# Nanobody mutations against a lysozyme inhibitor

Target, a lysozyme inhibitor from Aliiroseovarius sp.: MRIRFTAFAAACLTLAALPASADGVFSCTDRNQSLHFVFYGDGNQGGHMYMNNLQVAVLDTYRVNSISVRARVAGNTAPTEFVFNSSRQMVYVELGDTSTELCAASVRID

Starting nanobody binder, numbered sequentially along the chain: DVQLQESGGGLVQAGGSLRLSCAASGSILNFFWIGWWRQAPGKEREFVARIIVSVLTDLADSVKGRFTISIDSAENTLALQMNRLKPEDTAVYYCFAYLAGDYWGQGTQVTVSS

All structures and binding changes here are computed predictions, and none is confirmed by measurement.

## CDR1 and CDR3 around the target's Val56

Step 1. The binder's Phe32, in CDR1, rests against the target's Met49, Val56, Ala57, Val73 and Phe82. True or false: with Phe32Ile, predicted binding is weaker than for the baseline (the best design so far, here the starting one)?

Prediction: True, it binds less well, and the baseline stands. The variant cannot be placed reliably on the target. Isoleucine is hydrophobic too, but branching close to the backbone may fit this patch poorly.

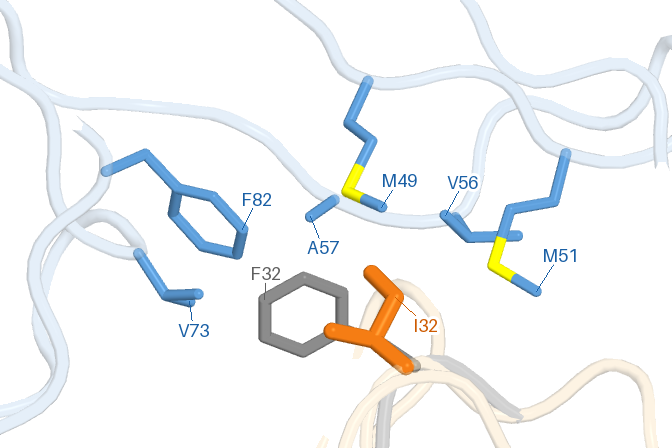
Phe32Ile, laid onto the earlier design's pose, by the target's Met49, Val56 and Val73, with the old side chain gray, the new one orange and target residues blue. These views use one predicted model apiece and draw its polar contacts as dashes; the text counts only contacts that most of the models share.

Step 2. The binder's Phe31 (CDR1) grazes the target's Met51, while its Leu99 (CDR3) lies against the target's Leu54 and Val56. Is the variant with Phe31Ser and Leu99Ile expected to bind worse than the baseline?

Prediction: No, they are comparable, and neither mutation is kept. Ser31 still grazes Met51, and Ile99 only brushes Val56. The original side chains may contribute little, though opposing effects could also cancel.

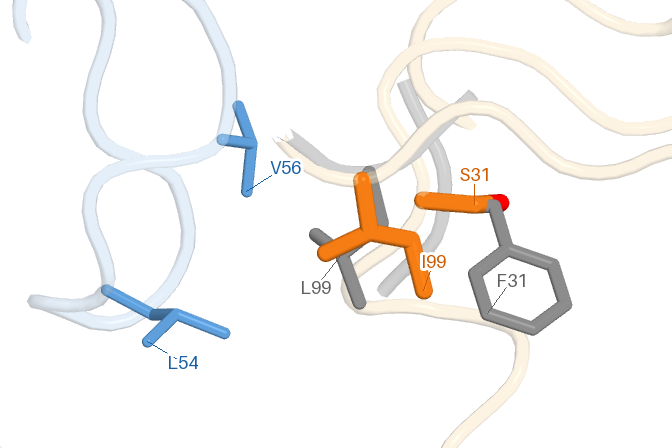
Leu99Ile and Phe31Ser, with the target's Leu54 and Val56.

Step 3. The binder's Leu99, against the target's Leu54 and Val56, now changes alone. Does Leu99Arg improve, impair or maintain predicted binding?

Prediction: It likely improves binding and enters the baseline. Arg99 keeps only the Val56 contact. Elsewhere, the binder's Val53 gains the target's Leu102, while its Phe32 and Trp33 lose some packing. Arginine can lay its stem on a hydrophobic group and leave its charge in water, but the contacts do not clearly explain the gain.

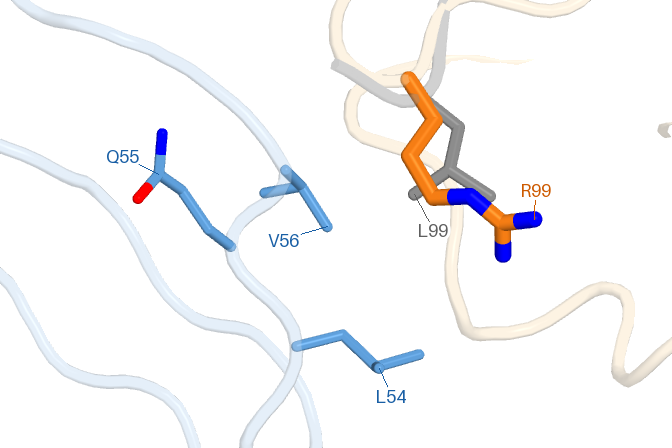
Leu99Arg beside the target's Leu54, Gln55 and Val56.

## Along CDR2

Step 4. The binder's Ile52 sits against the target's Thr80. Will Ile52Trp let the modelled binder engage the target more strongly?

Prediction: No, far less strongly, so Ile52 stays. No dependable bound arrangement emerges. The large, rigid indole probably needs more room than this site offers.

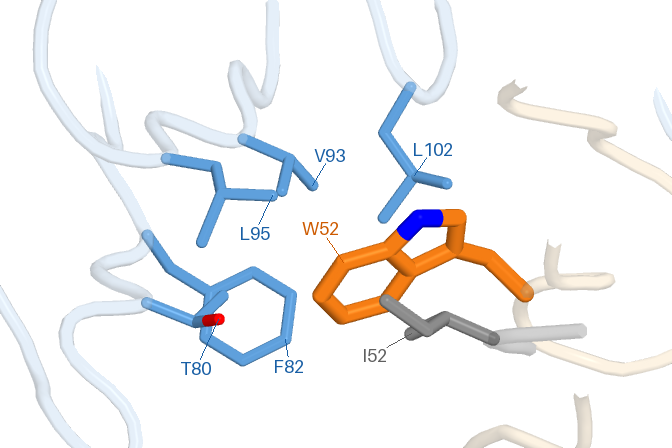
Ile52Trp among the target's Thr80, Phe82, Val93, Leu95 and Leu102.

Step 5. The binder's Val53 contacts the target's Met49, Phe82 and Leu102 and makes a backbone hydrogen bond to its Arg31. How should Val53Ile rank against the baseline in predicted binding?

Prediction: Level with it, and the mutation is not adopted. Ile53 touches Met49, Met51 and Leu102, without the Phe82 contact or the hydrogen bond. This hydrophobic patch seems to accept an extra carbon without rewarding it.

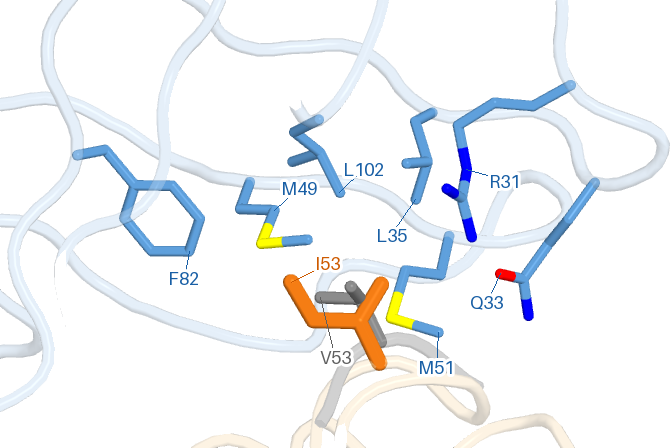
Val53Ile with the target's Arg31, Met49, Met51, Phe82 and Leu102.

Step 6. The binder's Ser54 hydrogen-bonds to the target's Gln33. Is Ser54Gln a predicted gain, a loss or neutral?

Prediction: A loss, so serine remains. Gln54 bonds to Gln33 as well, so the contacts leave the drop unexplained. Holding a longer, more flexible side chain in place may cost more for the same bond.

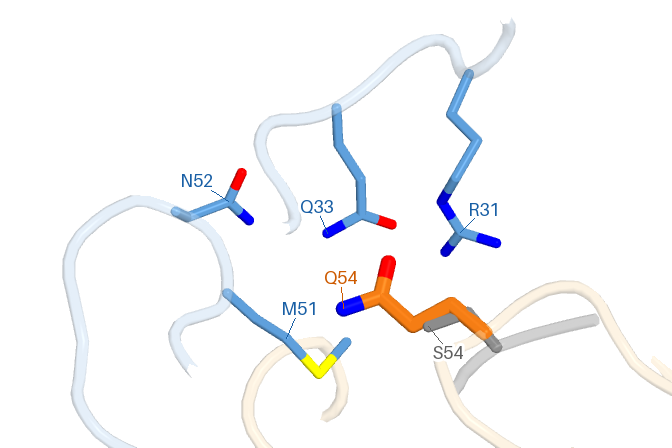
Ser54Gln near the target's Arg31, Gln33, Met51 and Asn52.

## CDR3 and CDR2 on the target's strands

Step 7. The binder's Tyr98, in CDR3, leans on the target's Val73. True or false: with Tyr98Glu, the binder is expected to hold the target less well than the baseline does?

Prediction: True, and Tyr98 is retained. Glu98 finds no lasting partner, and the binder's Val53 loses the target's Leu102. A carboxylate is probably a poor substitute for a ring covering a nonpolar side chain.

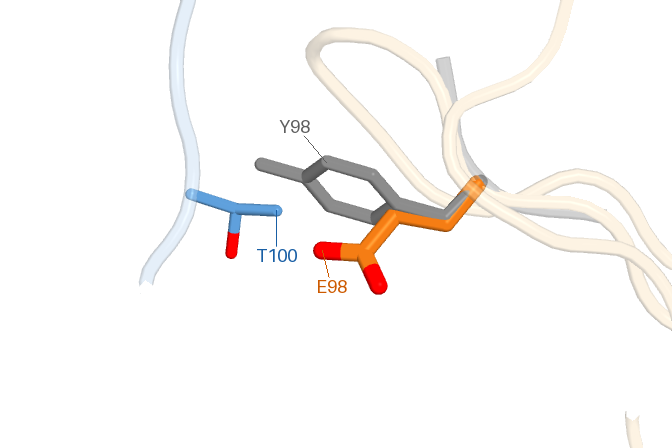
Tyr98Glu, with the old binder laid onto the new pose and the target's Thr100 drawn.

Step 8. The binder's Thr57 (CDR2) brushes the target's Leu95, and its Arg99 rests on the target's Val56. Is the variant with Thr57Asp and Arg99Val predicted to bind worse?

Prediction: Yes, worse, and both mutations are dropped. Asp57 makes no persistent contact, while Val99 still meets Val56. Giving up the helpful arginine may be the cause, or placing a charge near Leu95; this step cannot separate them.

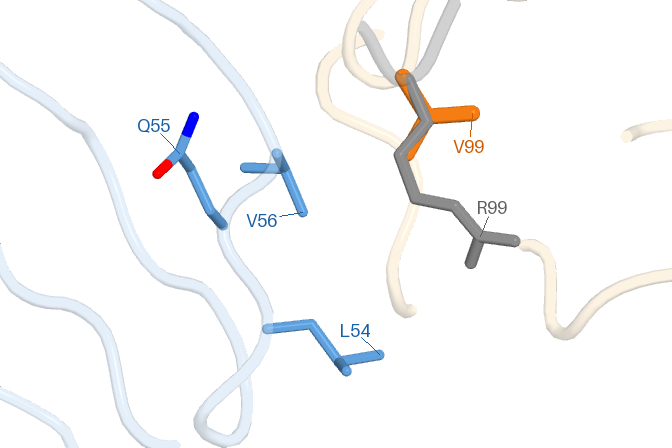
Arg99Val beside the target's Leu54, Gln55 and Val56.

Step 9. The binder's Leu56, in CDR2, lies against the target's Val93. Should Leu56Lys be expected to improve, impair or maintain binding?

Prediction: It likely impairs binding, so leucine stays. Lys56 touches the target's Val93 and Leu95 and hydrogen-bonds to its Thr98 and Thr100, while the binder's Phe32 trades the target's Val56 for Ala57. The added bonds may not repay the cost of drawing a charge out of water onto a largely nonpolar surface.

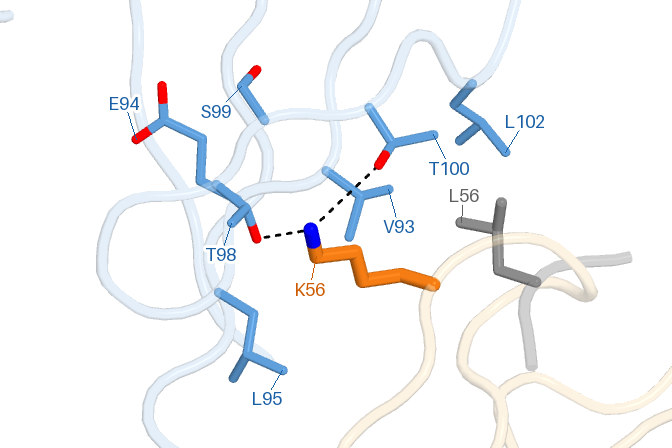
Leu56Lys with the target's Val93, Leu95, Thr98 and Thr100.

Step 10. In CDR2, the binder's Arg50 skims the target's Ala78 and Pro79, and its Val55 contacts the target's Arg31. Will Arg50Met together with Val55Thr strengthen predicted binding?

Prediction: No, it weakens, and the baseline is unchanged. Met50 only grazes the target's Ala78, Thr80 and Leu95, while Thr55 hydrogen-bonds to Arg31. Methionine cannot make arginine's hydrogen bonds, which may matter, but neither mutation is tested alone.

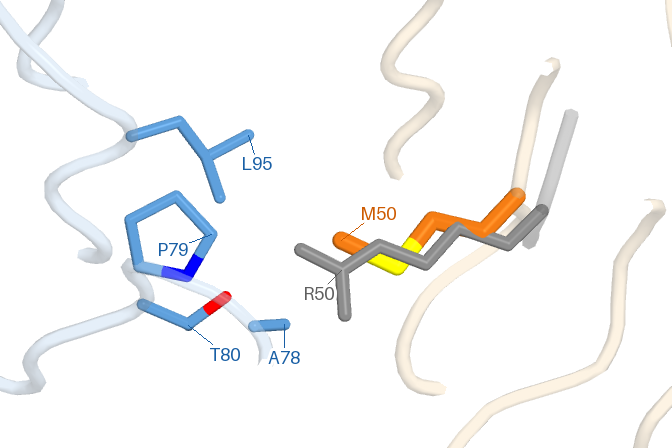
Arg50Met by the target's Ala78, Pro79, Thr80 and Leu95.

## The target's Ala74–Pro79 loop and the backbone contacts

Step 11. The binder's Trp33, in CDR1, lightly touches the target's Asn76 and Ala78. Where should Trp33Ser rank against the baseline in modelled binding?

Prediction: Above it, and Ser33 is carried forward. Serine has no stable contact of its own, but the binder's Arg50 and Tyr98 gain hydrogen bonds to the target's backbone at Pro79 and Ala74, respectively. Removing a bulky, little-used ring probably lets this loop settle against its neighbours.

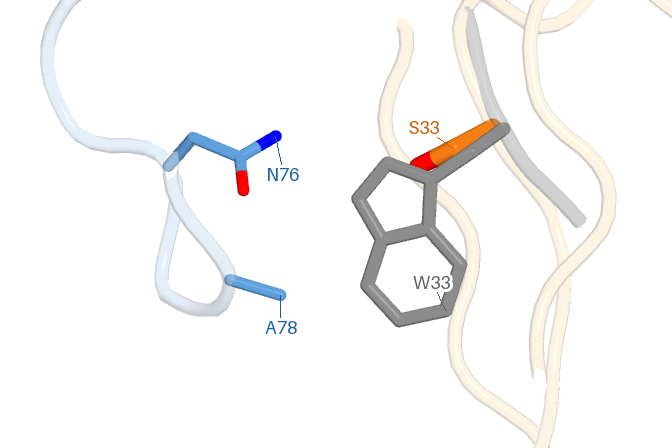
Trp33Ser near the target's Asn76 and Ala78.

Step 12. In CDR3, the binder's Ala100 forms a backbone-to-backbone hydrogen bond with the target's Val56, and its Gly101 has no regular partner. Is Ala100Val with Gly101Arg a predicted gain, a loss or neutral?

Prediction: Neutral, and neither is kept. Val100 preserves the bond and adds packing with the target's Gln55 and Val56, while Arg101 stays unengaged. The binder's Leu29 loses its backbone hydrogen bond to the target's Gln33, which may offset the extra packing.

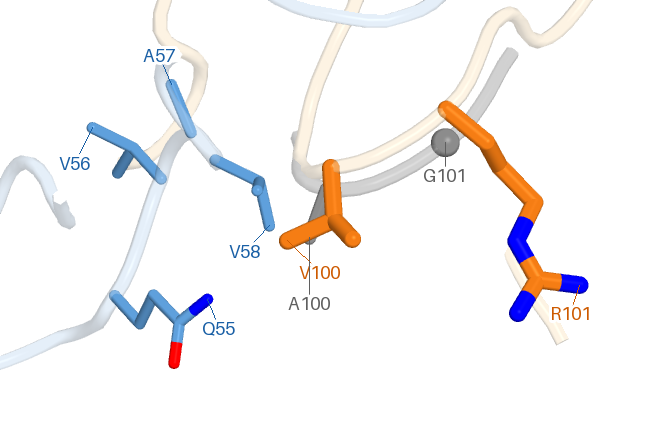
Ala100Val and Gly101Arg along the target's Gln55, Val56, Ala57 and Val58.

Step 13. In the current baseline, the binder's Ile52 rests against the target's Leu95. True or false: Ile52Ser lowers predicted binding?

Prediction: True, so isoleucine remains. Ser52 makes no lasting contact, and the binder's Arg50 loses its hydrogen bonds to the target's Thr80 and Pro79 backbone. Taken with the tryptophan result, this suggests a medium-sized hydrophobic residue fills the space and steadies Arg50.

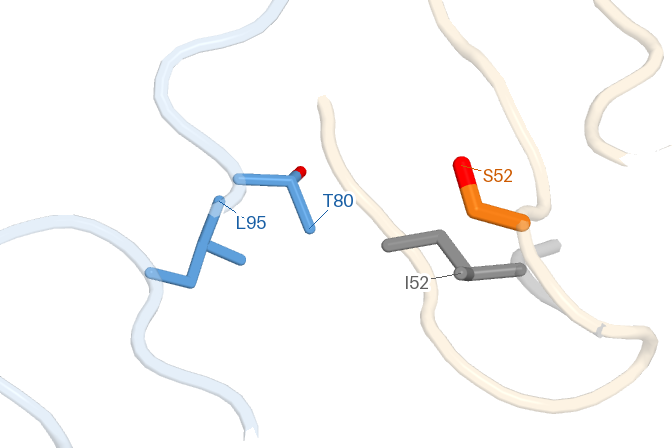
Ile52Ser with the target's Thr80 and Leu95.

Step 14. The binder's Ala100 pairs its backbone with that of the target's Val56. Is the Ala100Phe variant expected to bind worse than the baseline?

Prediction: Yes, worse, and alanine stays. Phe100 keeps the backbone bond and reaches the target's Gln55 and Val58, so the contacts do not account for the loss. Valine was tolerated in a double mutant; a ring may be too bulky to sit comfortably here.

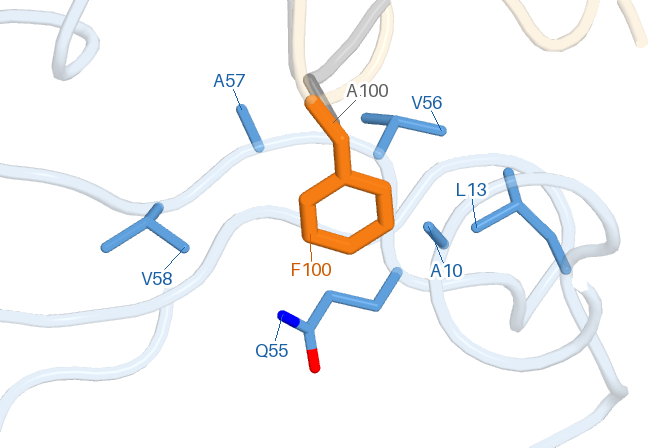
Ala100Phe near the target's Gln55, Val56, Ala57 and Val58.

Step 15. The binder's Leu29 (CDR1) makes a backbone hydrogen bond to the target's Gln33, and its Asp102 (CDR3) grazes the target's Thr77. Do Leu29Ile and Asp102Gln together improve, impair or maintain predicted binding?

Prediction: They likely impair it severely, and both are discarded. The model finds no trustworthy placement for this variant. Branching near the backbone might distort CDR1, or the lost negative charge might matter, but the effect cannot be assigned to either mutation.

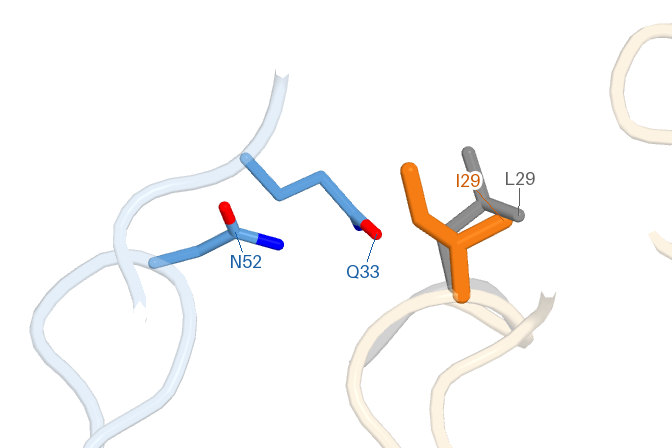
Leu29Ile, laid onto the earlier design's pose, with the target's Gln33 and Asn52.

## The hydrophobic patches and their polar rim

Step 16. The binder's Phe32 contacts the target's Met49, Val56, Val73, Thr80 and Phe82, and its Val55 lies against the target's Arg31. Will Phe32Leu with Val55Arg make the modelled binder engage more strongly?

Prediction: Yes, more strongly, and both join the baseline. Leu32 keeps all those partners except Phe82. Arg55 forms a salt bridge with the target's Asp30, hydrogen-bonds to its Gln33 and rests on its Leu102. The charge pairing is a plausible source of the gain, and leucine, branching farther out than isoleucine, may fit the patch better than Ile32 did. Still, the credit belongs to the pair.

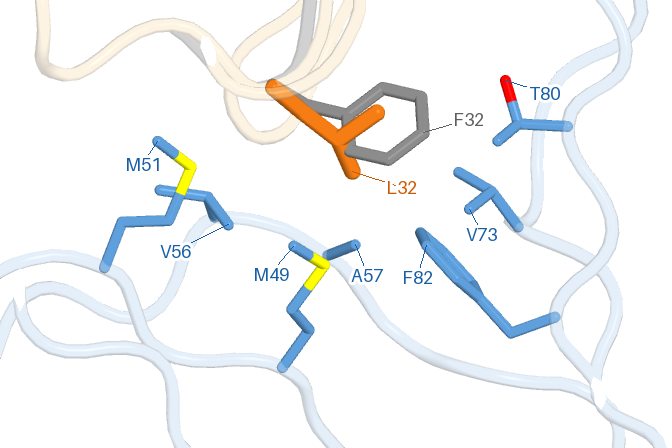
Phe32Leu among the target's Met49, Val56, Val73, Thr80 and Phe82.

Step 17. The binder's Ser54 now only brushes the target's Gln33. How should Ser54Asn rank against the baseline in predicted binding?

Prediction: Level with it, so serine stays. Asn54 hydrogen-bonds to Gln33, but the binder's Leu29 and Arg55 lose their bonds to that residue. The shorter amide seems better tolerated than glutamine was, yet it may simply displace other partners.

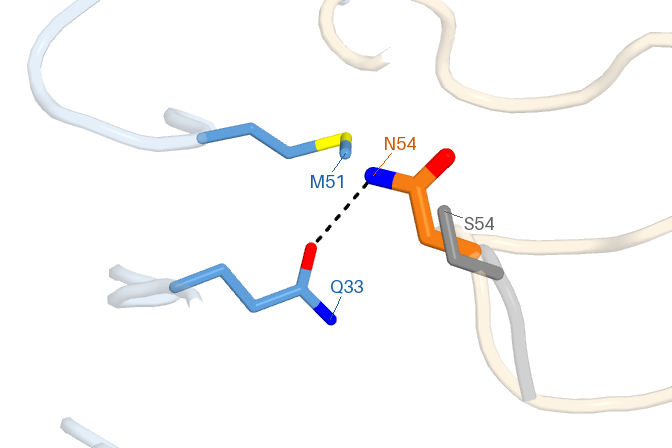
Ser54Asn beside the target's Gln33 and Met51.

Step 18. The binder's Leu56 now nestles against the target's Val93, Thr100 and Leu102. Is Leu56Asn a predicted gain, a loss or neutral?

Prediction: A large loss, and leucine is retained. Asn56 merely skims those residues. The binder's Leu32 also loses the target's Thr80, and its Val53 loses the target's Met51 and the backbone hydrogen bond to Gln33. As with lysine, a polar group seems ill suited to this surface, and Leu56 probably anchors its neighbours.

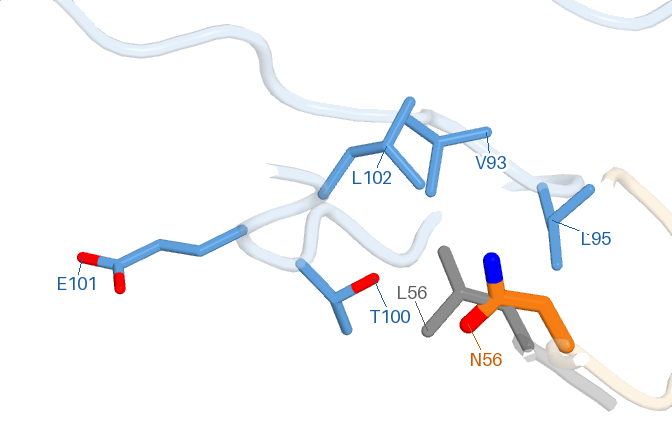
Leu56Asn with the target's Val93, Leu95, Thr100 and Leu102.

Step 19. The binder's Asp102 hydrogen-bonds to the target's Thr77. True or false: with Asp102Lys, predicted binding falls below the baseline?

Prediction: True, and aspartate stays. Lys102 also bonds to Thr77, but the binder's Tyr98 loses its hydrogen bond to the target's Ala74 backbone. The longer, oppositely charged side chain may shift CDR3 against this loop.

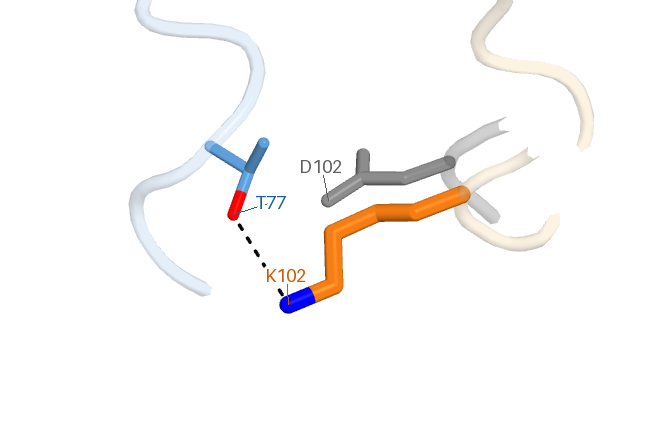
Asp102Lys with the target's Thr77.

## What the target wants from a binder

The best design carries Phe32Leu, Trp33Ser, Val55Arg and Leu99Arg. It is predicted to bind far better than the starting nanobody, with a confidently modelled interface.

Final sequence: DVQLQESGGGLVQAGGSLRLSCAASGSILNFLSIGWWRQAPGKEREFVARIIVSRLTDLADSVKGRFTISIDSAENTLALQMNRLKPEDTAVYYCFAYRAGDYWGQGTQVTVSS

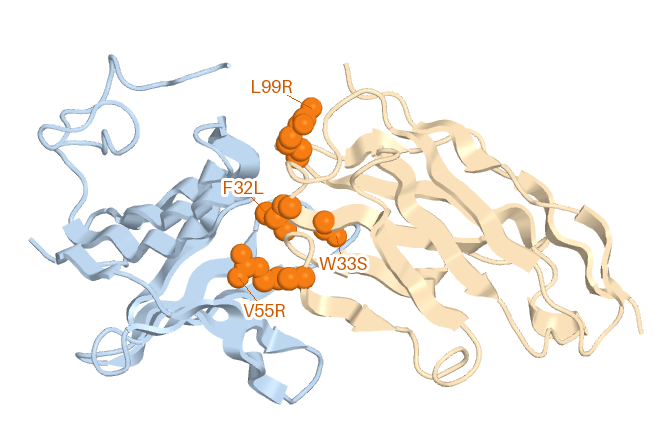
The whole final complex, with the target pale blue, the binder pale orange and side chains that differ from the start as orange spheres.

The predictions favor medium-sized hydrophobic side chains over the target's strands. Binder position 32 takes leucine or phenylalanine against the target's Met49, Val56 and Val73. Position 53 takes valine or isoleucine by the target's Met51 and Leu102, and position 56 needs leucine on its Val93, Thr100 and Leu102. Isoleucine is preferred at binder position 52, and tyrosine at 98 over the target's Val73.

Around these patches, they favor well-placed polar groups. The binder's Arg50 and Asp102 hydrogen-bond to the target's Thr77–Thr80 stretch, and a small residue at binder position 33 appears to leave room for that loop. The binder's Arg55, introduced along with Leu32, pairs with the target's Asp30. Arginine is also favored at binder position 99, a short polar residue at 54, and a small one at 100, whose backbone bonds to the target's Val56.

The predictions argue against polar or charged replacements at binder positions 52, 56 and 98, large rings at 33, 52 and 100, isoleucine at 32, glutamine at 54 and lysine at 102. Extra contacts alone are a poor guide: Lys56 and Phe100 both add some, and both lower predicted binding.